The site on the AraC effector-binding domain-containing protein from Tessaracoccus posed a problem of mixed chemistry. Aromatic and aliphatic side chains lay among charged ones, so a binder had to cover nonpolar surface without stranding polar groups. All structures were modelled, and all effects on binding were predicted from them rather than measured.

Target sequence: MSDTLISSDAGWPEPALLEGEAIPTAVVRHDGVTVADLRDLFDSAYSKVALALGAQSNPPAGPAIAVYEGDVASTFSIEIGFPVDTALADPQDDIVGSELPPGPLAALTHIGPYDRLPDAWASLMGWLSTEGHTPGRRFGEIYVSEPGPDADPERLRTDLFVTLA

Starting minibinder sequence: MDEKYKKAVKVLTELADVFDEAKKEGDPDFLAKAGPIYYIAQQLYDDYPGNDEELRSLWARIQ

Predicted structure:
Amino acid sequence: MSDTLISSDAGWPEPALLEGEAIPTAVVRHDGVTVADLRDLFDSAYSKVALALGAQSNPPAGPAIAVYEGDVASTFSIEIGFPVDTALADPQDDIVGSELPPGPLAALTHIGPYDRLPDAWASLMGWLSTEGHTPGRRFGEIYVSEPGPDADPERLRTDLFVTLA
Amino acid sequence: MDEKYKKAVKVLTELADVFDEAKKEGDPDFLAKAGPIYYIAQQLYDDYPGNDEELRSLWARIQ
Repeated sequence: MSDTLISSDAGWPEPALLEGEAIPTAVVRHDGVTVADLRDLFDSAYSKVALALGAQSNPPAGPAIAVYEGDVASTFSIEIGFPVDTALADPQDDIVGSELPPGPLAALTHIGPYDRLPDAWASLMGWLSTEGHTPGRRFGEIYVSEPGPDADPERLRTDLFVTLA
Repeated sequence: MDEKYKKAVKVLTELADVFDEAKKEGDPDFLAKAGPIYYIAQQLYDDYPGNDEELRSLWARIQ
């Protein structure tokens, strides 16, 4: 496999199919959540994961990630955390080992402000439909550049992915 | 009323409420953390183009 979700410097400026292997992650996982829960779930998740990884000498191996599973219009599962070089041996509090999914999956890199992410998702999902692929249940975002008040929004990189059914 | 419309109202209401809280607390980055949710809300909204005042009002709150 020539590409994986976190190993491409250039990313995927146009939608592409990936066949890479799963990538281990350390995450806070929540099941049976709704849109109403979402903001609270993100508020402390990344710092919790980073602290747990530091305690295990297993620091984040890449950018922050969020992986969704299921029907976000109803209830769904979410995993919030980081990729790691070493899969977690044991859970720590509510931090568990998981993965960025293996291929086959579709990916697209968005360069620009976050308020255009829906357009990027529409492009990726439209492309899947045009190519005759059905989206799977797992999808997510990889925040390659760190957001913040000093970041140039036009240079932010967010990689999108969706598994194939 | 069909089940798809009920879903649209539910998702848009929940997202609009979260956006109101995020804006009030100065958390503009929530959109990045909710990108897939925003996309699904947009799809649900687009299924009822142009004519529904409740959906239009909700959609305006998340712009």

The binder met the site with its first two helices and their connecting loop. Each step mutated the incumbent, the best binder so far, and was compared with it.

## Step 1: positions 32 and 39

Arginine in place of Ala32, with phenylalanine in place of Tyr39, seemed to diminish predicted affinity. In the second helix, Ala32 had touched target Tyr114 and hydrogen-bonded through its backbone to Tyr143, while Tyr39 had rested on target Trp121, Ala122 and Met125. The variant could not be placed reliably, so neither the added charge nor the missing hydroxyl could be singled out.

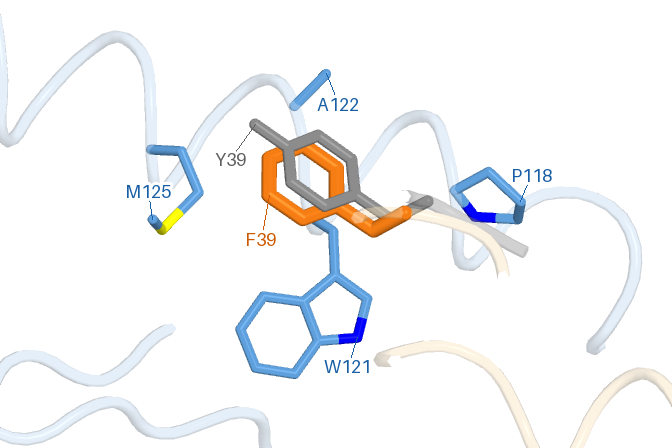
Phenylalanine (orange) in place of Tyr39 (gray), beside target Pro118, Trp121, Ala122 and Met125 (blue). Only one of the repeated predictions is pictured each time, with dashes for its possible hydrogen bonds; the text goes by what most predictions agree on, which may be fewer bonds.

## Step 2: positions 7 and 39

For modelled binding, asparagine in place of Lys7 with tryptophan in place of Tyr39 was detrimental. Asparagine could not preserve the first-helix lysine's salt bridge to target Asp71, and tryptophan may have been too bulky, although no dependable pose emerged to test either explanation.

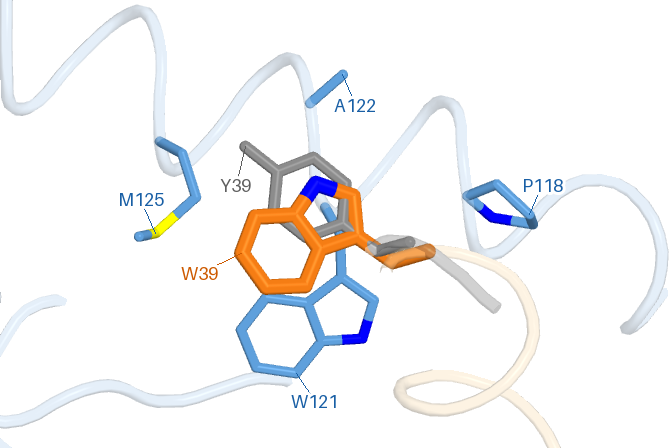
Tryptophan in place of Tyr39, near target Trp121, Ala122 and Met125.

## Step 3: positions 32 and 38

With tryptophan in place of Ala32 and lysine in place of Tyr38, the binder was predicted to hold the target more tightly. The indole lay against target Tyr114, Tyr143 and Pro147, whereas Lys38 only grazed the Pro118 on which tyrosine had rested. Broader ring contact plausibly outweighed the lost backbone hydrogen bond at position 32, though neither mutation was tested alone. Both were carried forward.

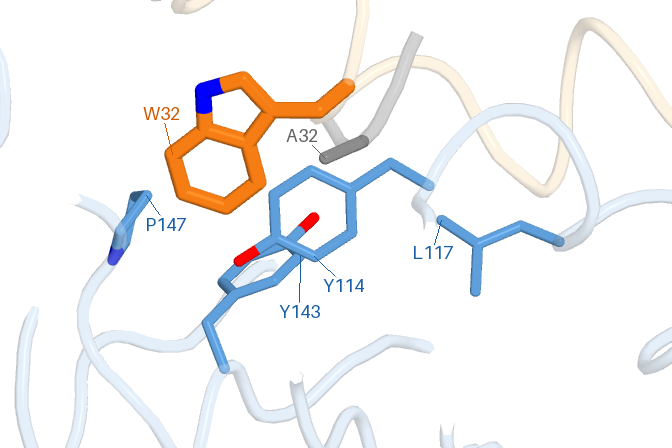
Tryptophan in place of Ala32, among target Tyr114, Tyr143 and Pro147.

## Step 4: positions 33 and 37

Computed scoring placed arginine in place of Lys33, with leucine in place of Ile37, below the incumbent. Lys33 had lain along target Phe42, Tyr46 and Tyr143, and Ile37 had occupied a hydrophobic patch of target Val35, Leu38, Tyr68, Val72 and Phe76. Both mutations conserved chemistry, suggesting that shape mattered, but the new arrangement was uncertain.

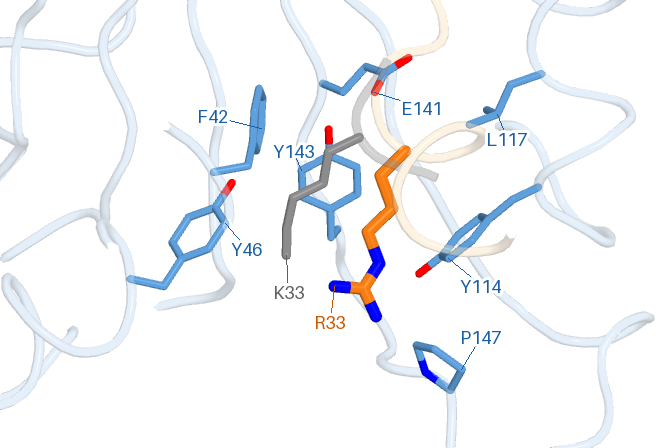
Arginine in place of Lys33, near target Phe42, Tyr46 and Tyr143.

## Step 5: positions 18 and 39

The variant with threonine in place of Val18 and glutamate in place of Tyr39 was judged far worse in predicted binding. Val18, on the first helix, had touched target Ala36 and Arg39. No credible complex was obtained, but a carboxylate would be expected to suit the nonpolar surface around target Trp121 poorly.

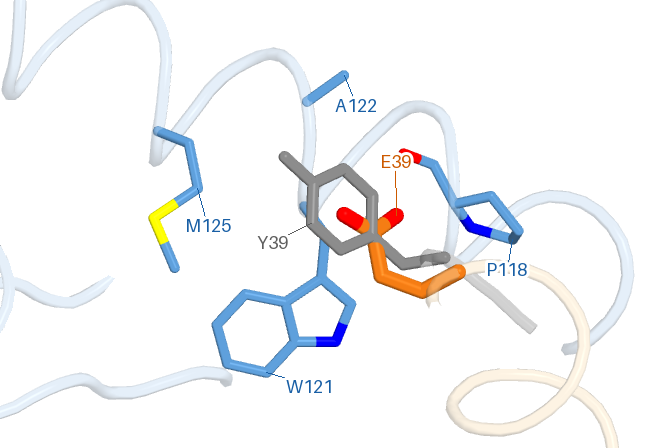
Glutamate in place of Tyr39, facing target Pro118, Trp121 and Met125.

## Step 6: positions 15 and 30

Arginine in place of Leu15, with lysine in place of Phe30, appeared to reduce computed affinity sharply. Leu15 had covered target Val35, and Phe30 target Leu38 and Arg39. The pose was unreliable, though trading two hydrophobic contacts for cations, one beside a target arginine, was a plausible cause.

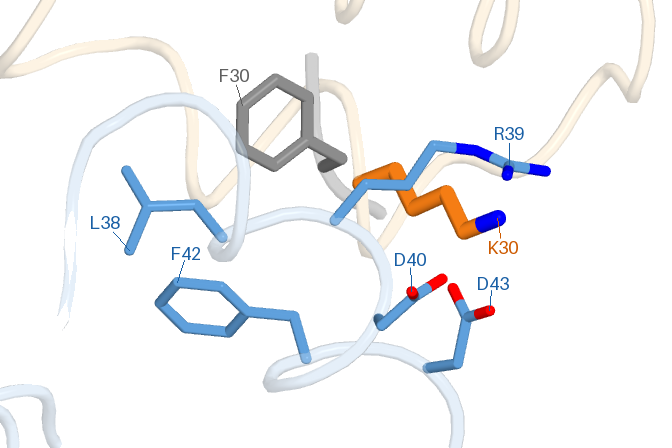
Lysine in place of Phe30, laid onto the earlier design's pose near target Leu38, Arg39 and Phe42.

## Step 7: positions 21 and 37

In the prediction, aspartate in place of Glu21 with leucine in place of Ile37 was unfavorable, and the binder's placement was again doubtful. Glu21 had scarcely reached target Arg39, so suspicion fell on leucine, shared with step 4. The patch around target Val72 perhaps preferred isoleucine's branching.

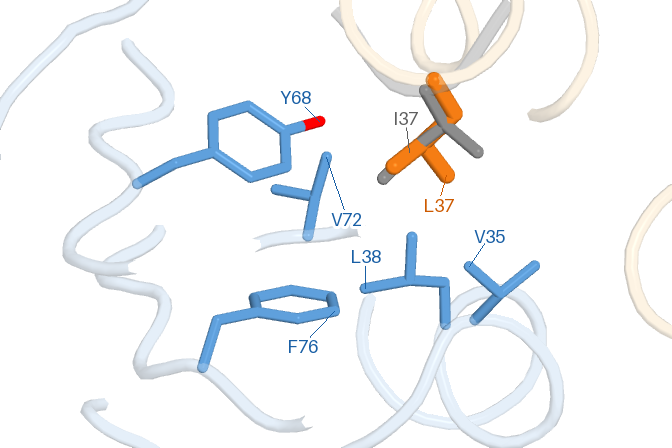
Leucine in place of Ile37, against target Val35, Leu38, Tyr68 and Val72.

## Step 8: position 15

With proline in place of Leu15, the binder was expected to bind about as tightly as the incumbent. Proline kept the contact with target Val35 despite its tendency to distort helices. Losses elsewhere, including binder Ile37 against target Val72, may have been offset by gains such as binder Trp32 against target Ser145. Leucine was retained.

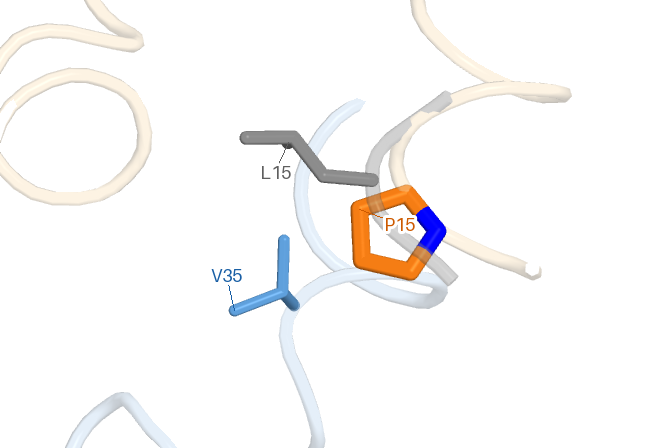
Proline in place of Leu15, beside target Val35.

## Step 9: position 36

Modelling ranked tyrosine in place of Pro36 above the incumbent. Proline had contacted target Tyr68, Trp121, Phe139 and Glu141. Tyrosine kept the three aromatic partners, reached target Val72, and formed a backbone hydrogen bond to Glu141. Its ring probably filled this aromatic hollow better, and it supplied the backbone NH that proline lacks. This mutation, tested alone, was adopted.

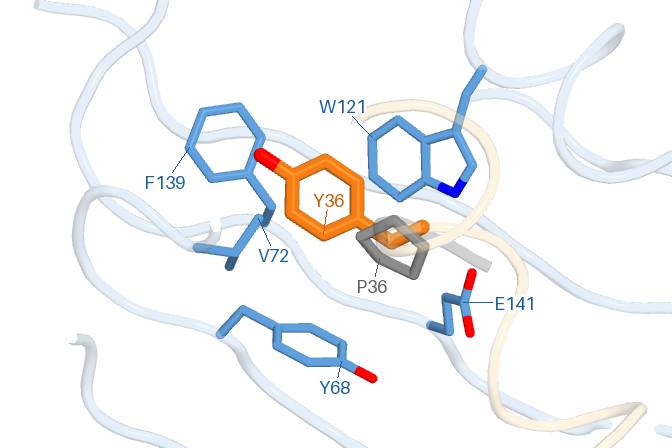
Tyrosine in place of Pro36, among target Tyr68, Val72, Trp121, Phe139 and Glu141.

## Step 10: positions 14 and 30

The variant carrying arginine in place of Glu14 and tyrosine in place of Phe30 was predicted to be a poorer binder. Arg14 shifted from target Val35 and Ala36 to Thr34 and Val35, and binder Leu15 lost Val35. Tyr30 kept target Leu38 and Arg39 but lost Phe42. Thinner nonpolar packing was the likely cost.

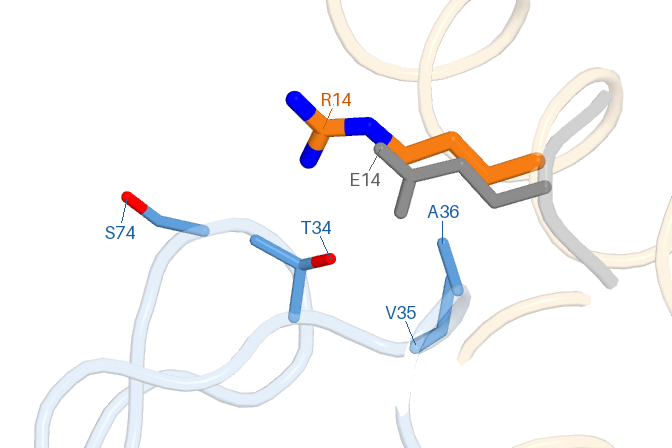
Arginine in place of Glu14, near target Thr34, Val35 and Ala36.

## Step 11: positions 18 and 39

Glutamine in place of Val18, with isoleucine in place of Tyr39, seemed to lower predicted affinity greatly, and left no trustworthy pose. Aromatic, acidic and aliphatic replacements for Tyr39 had now all fared worse. This suggested a specific fit of tyrosine against target Trp121 and its neighbors, although a second mutation accompanied each.

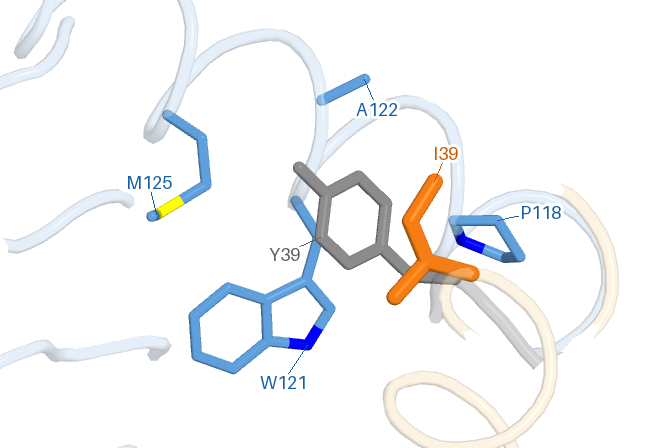
Isoleucine in place of Tyr39, near target Pro118, Trp121 and Met125.

## Step 12: positions 14 and 37

For computed binding, phenylalanine in place of Glu14 with arginine in place of Ile37 was strongly detrimental. Glu14 had rested on target Val35 and Ala36. The complex was too uncertain to interpret, but burying a charge in the hydrophobic patch that held Ile37 would presumably be costly.

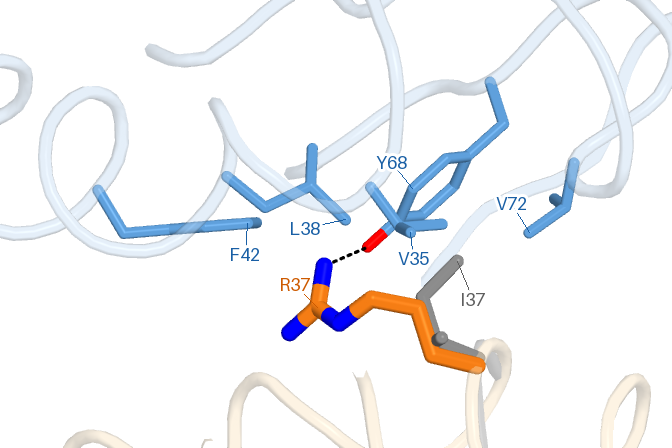
Arginine in place of Ile37, among target Val35, Leu38, Tyr68 and Val72.

## Step 13: positions 27 and 44

With glutamate in place of Asp27 and valine in place of Leu44, modelled binding roughly matched the incumbent's. The longer loop acid kept both the salt bridge to target Arg39 and the proximity to like-charged Asp43. Valine, like leucine, only brushed target Ala73. Small gains and losses elsewhere apparently balanced, and neither mutation was kept.

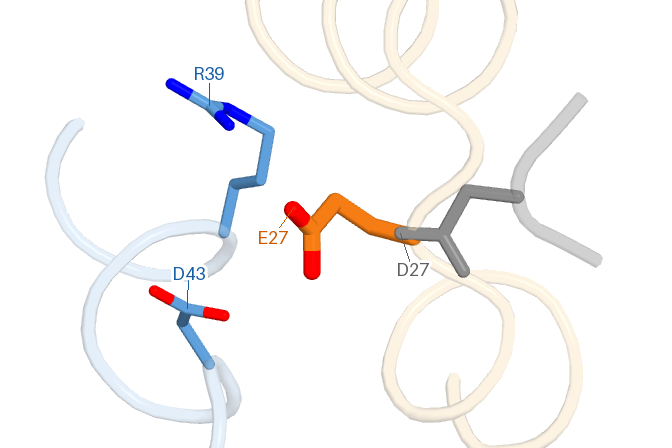
Glutamate in place of Asp27, near target Arg39 and Asp43.

## Step 14: positions 28 and 33

Glutamate in place of Pro28, with arginine in place of Lys33, scored above the incumbent in the prediction. Proline had made no lasting contact, whereas Glu28 hydrogen-bonded to target Tyr114. Arg33 kept target Phe42 and Tyr46 and added Tyr143, surroundings suited to a flat cation, while losing a backbone bond to Tyr68. Binder Trp32 also reached target Ser145 and Leu156. Both mutations were adopted, and arginine's presence here further implicated leucine in step 4.

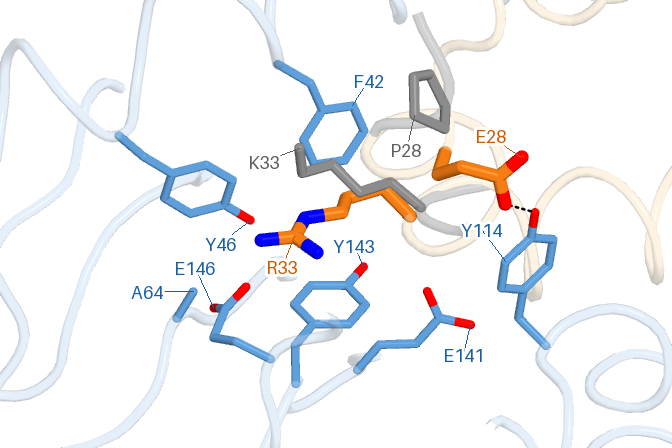
Arginine in place of Lys33 and glutamate in place of Pro28, with target Phe42, Tyr46, Tyr114 and Tyr143.

## Step 15: positions 7 and 36

The variant with arginine in place of Lys7 and arginine in place of Tyr36 was assessed as a far weaker binder in the model. Arg7 preserved the salt bridge to target Asp71 and added a hydrogen bond to Ala73's backbone. Arg36 kept target Trp121 and Phe139 but lost Tyr68, Val72 and the bond to Glu141, making it the likelier cause. Binder Glu28 and Trp32 also lost hydrogen bonds.

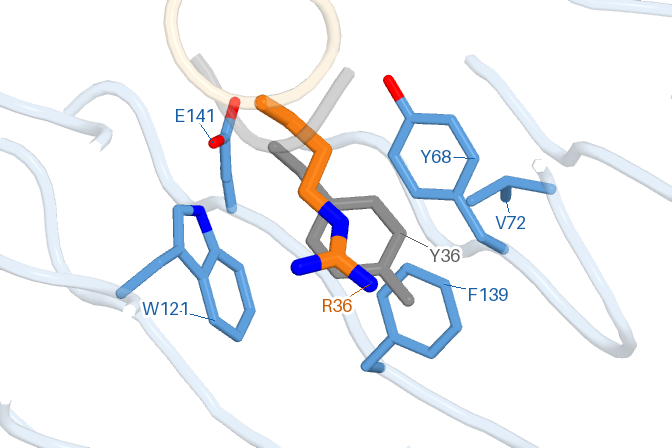
Arginine in place of Tyr36, near target Tyr68, Trp121, Phe139 and Glu141.

## Step 16: positions 18 and 44

Leucine in place of Val18, with tyrosine in place of Leu44, appeared to enhance predicted affinity. Leu18 kept target Ala36 and exchanged Arg39 for Val35, a more hydrophobic partner, while Tyr44 rested on target Ala73 as leucine had. Binder Lys10 and Glu14 gained hydrogen bonds to the backbone of target Ser74 and Val35, respectively, suggesting a better-seated first helix. Both mutations were carried forward, their contributions unresolved.

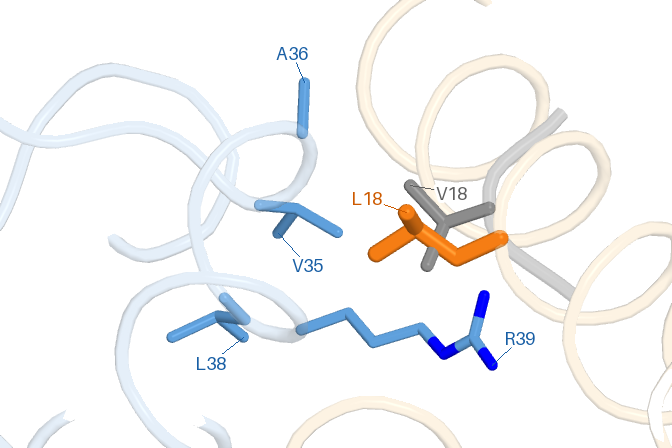
Leucine in place of Val18, beside target Val35, Ala36 and Arg39.

## Step 17: positions 30 and 31

For expected binding, leucine in place of Phe30 with phenylalanine in place of Leu31 was a setback. Leu30 lost target Phe42, as tyrosine had in step 10. Phe31 made no stable contact where leucine had touched target Tyr114, and binder Glu28 lost its bond to that residue. Hydrophobicity alone was apparently insufficient.

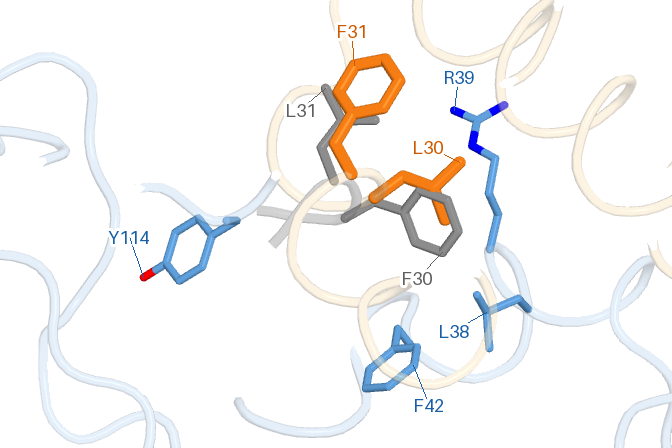
Leucine in place of Phe30 and phenylalanine in place of Leu31, with target Leu38, Arg39, Phe42 and Tyr114.

## What the target asked of a binder

The best design came from step 16. It was predicted to bind far better than the start, through a confidently modelled interface.

Final sequence: MDEKYKKAVKVLTELADLFDEAKKEGDEDFLWRAGYIKYIAQQYYDDYPGNDEELRSLWARIQ

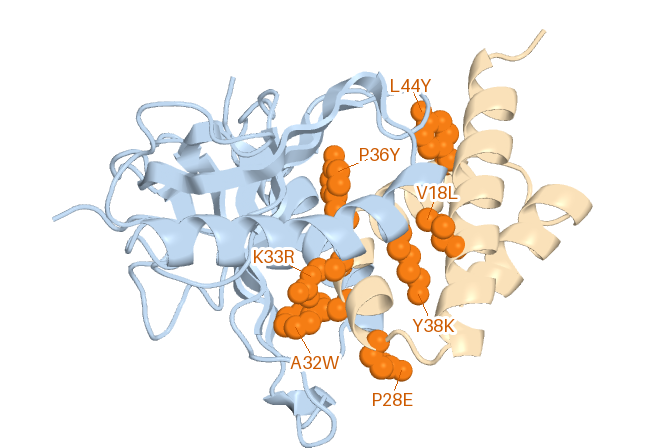
The final complex, with the target pale blue, the binder pale orange and side chains differing from the start as orange spheres.

The predictions favored an interface carried by the binder's second helix, with rings against the target's aromatic surfaces: tryptophan at 32 beside Tyr114 and Tyr143, tyrosine at 36 among Tyr68, Trp121 and Phe139, and tyrosine at 39 against Trp121 and Met125. Phenylalanine at 30 and isoleucine at 37 covered the target's hydrophobic surface around Leu38, and leucines at 15 and 18 covered its Val35. Only the gain at 36 was isolated.

Charges were favored where they had partners: binder Lys7 at target Asp71, Arg33 along the target's aromatic rings, Glu28 at target Tyr114, and acids at 21, 25 and 27 around target Arg39. On the evidence of paired mutations, the predictions argued against charge at binder positions 30, 36, 37 and 39, against polar residues at 18, and against even conservative replacement of Phe30, Ile37 or Tyr39.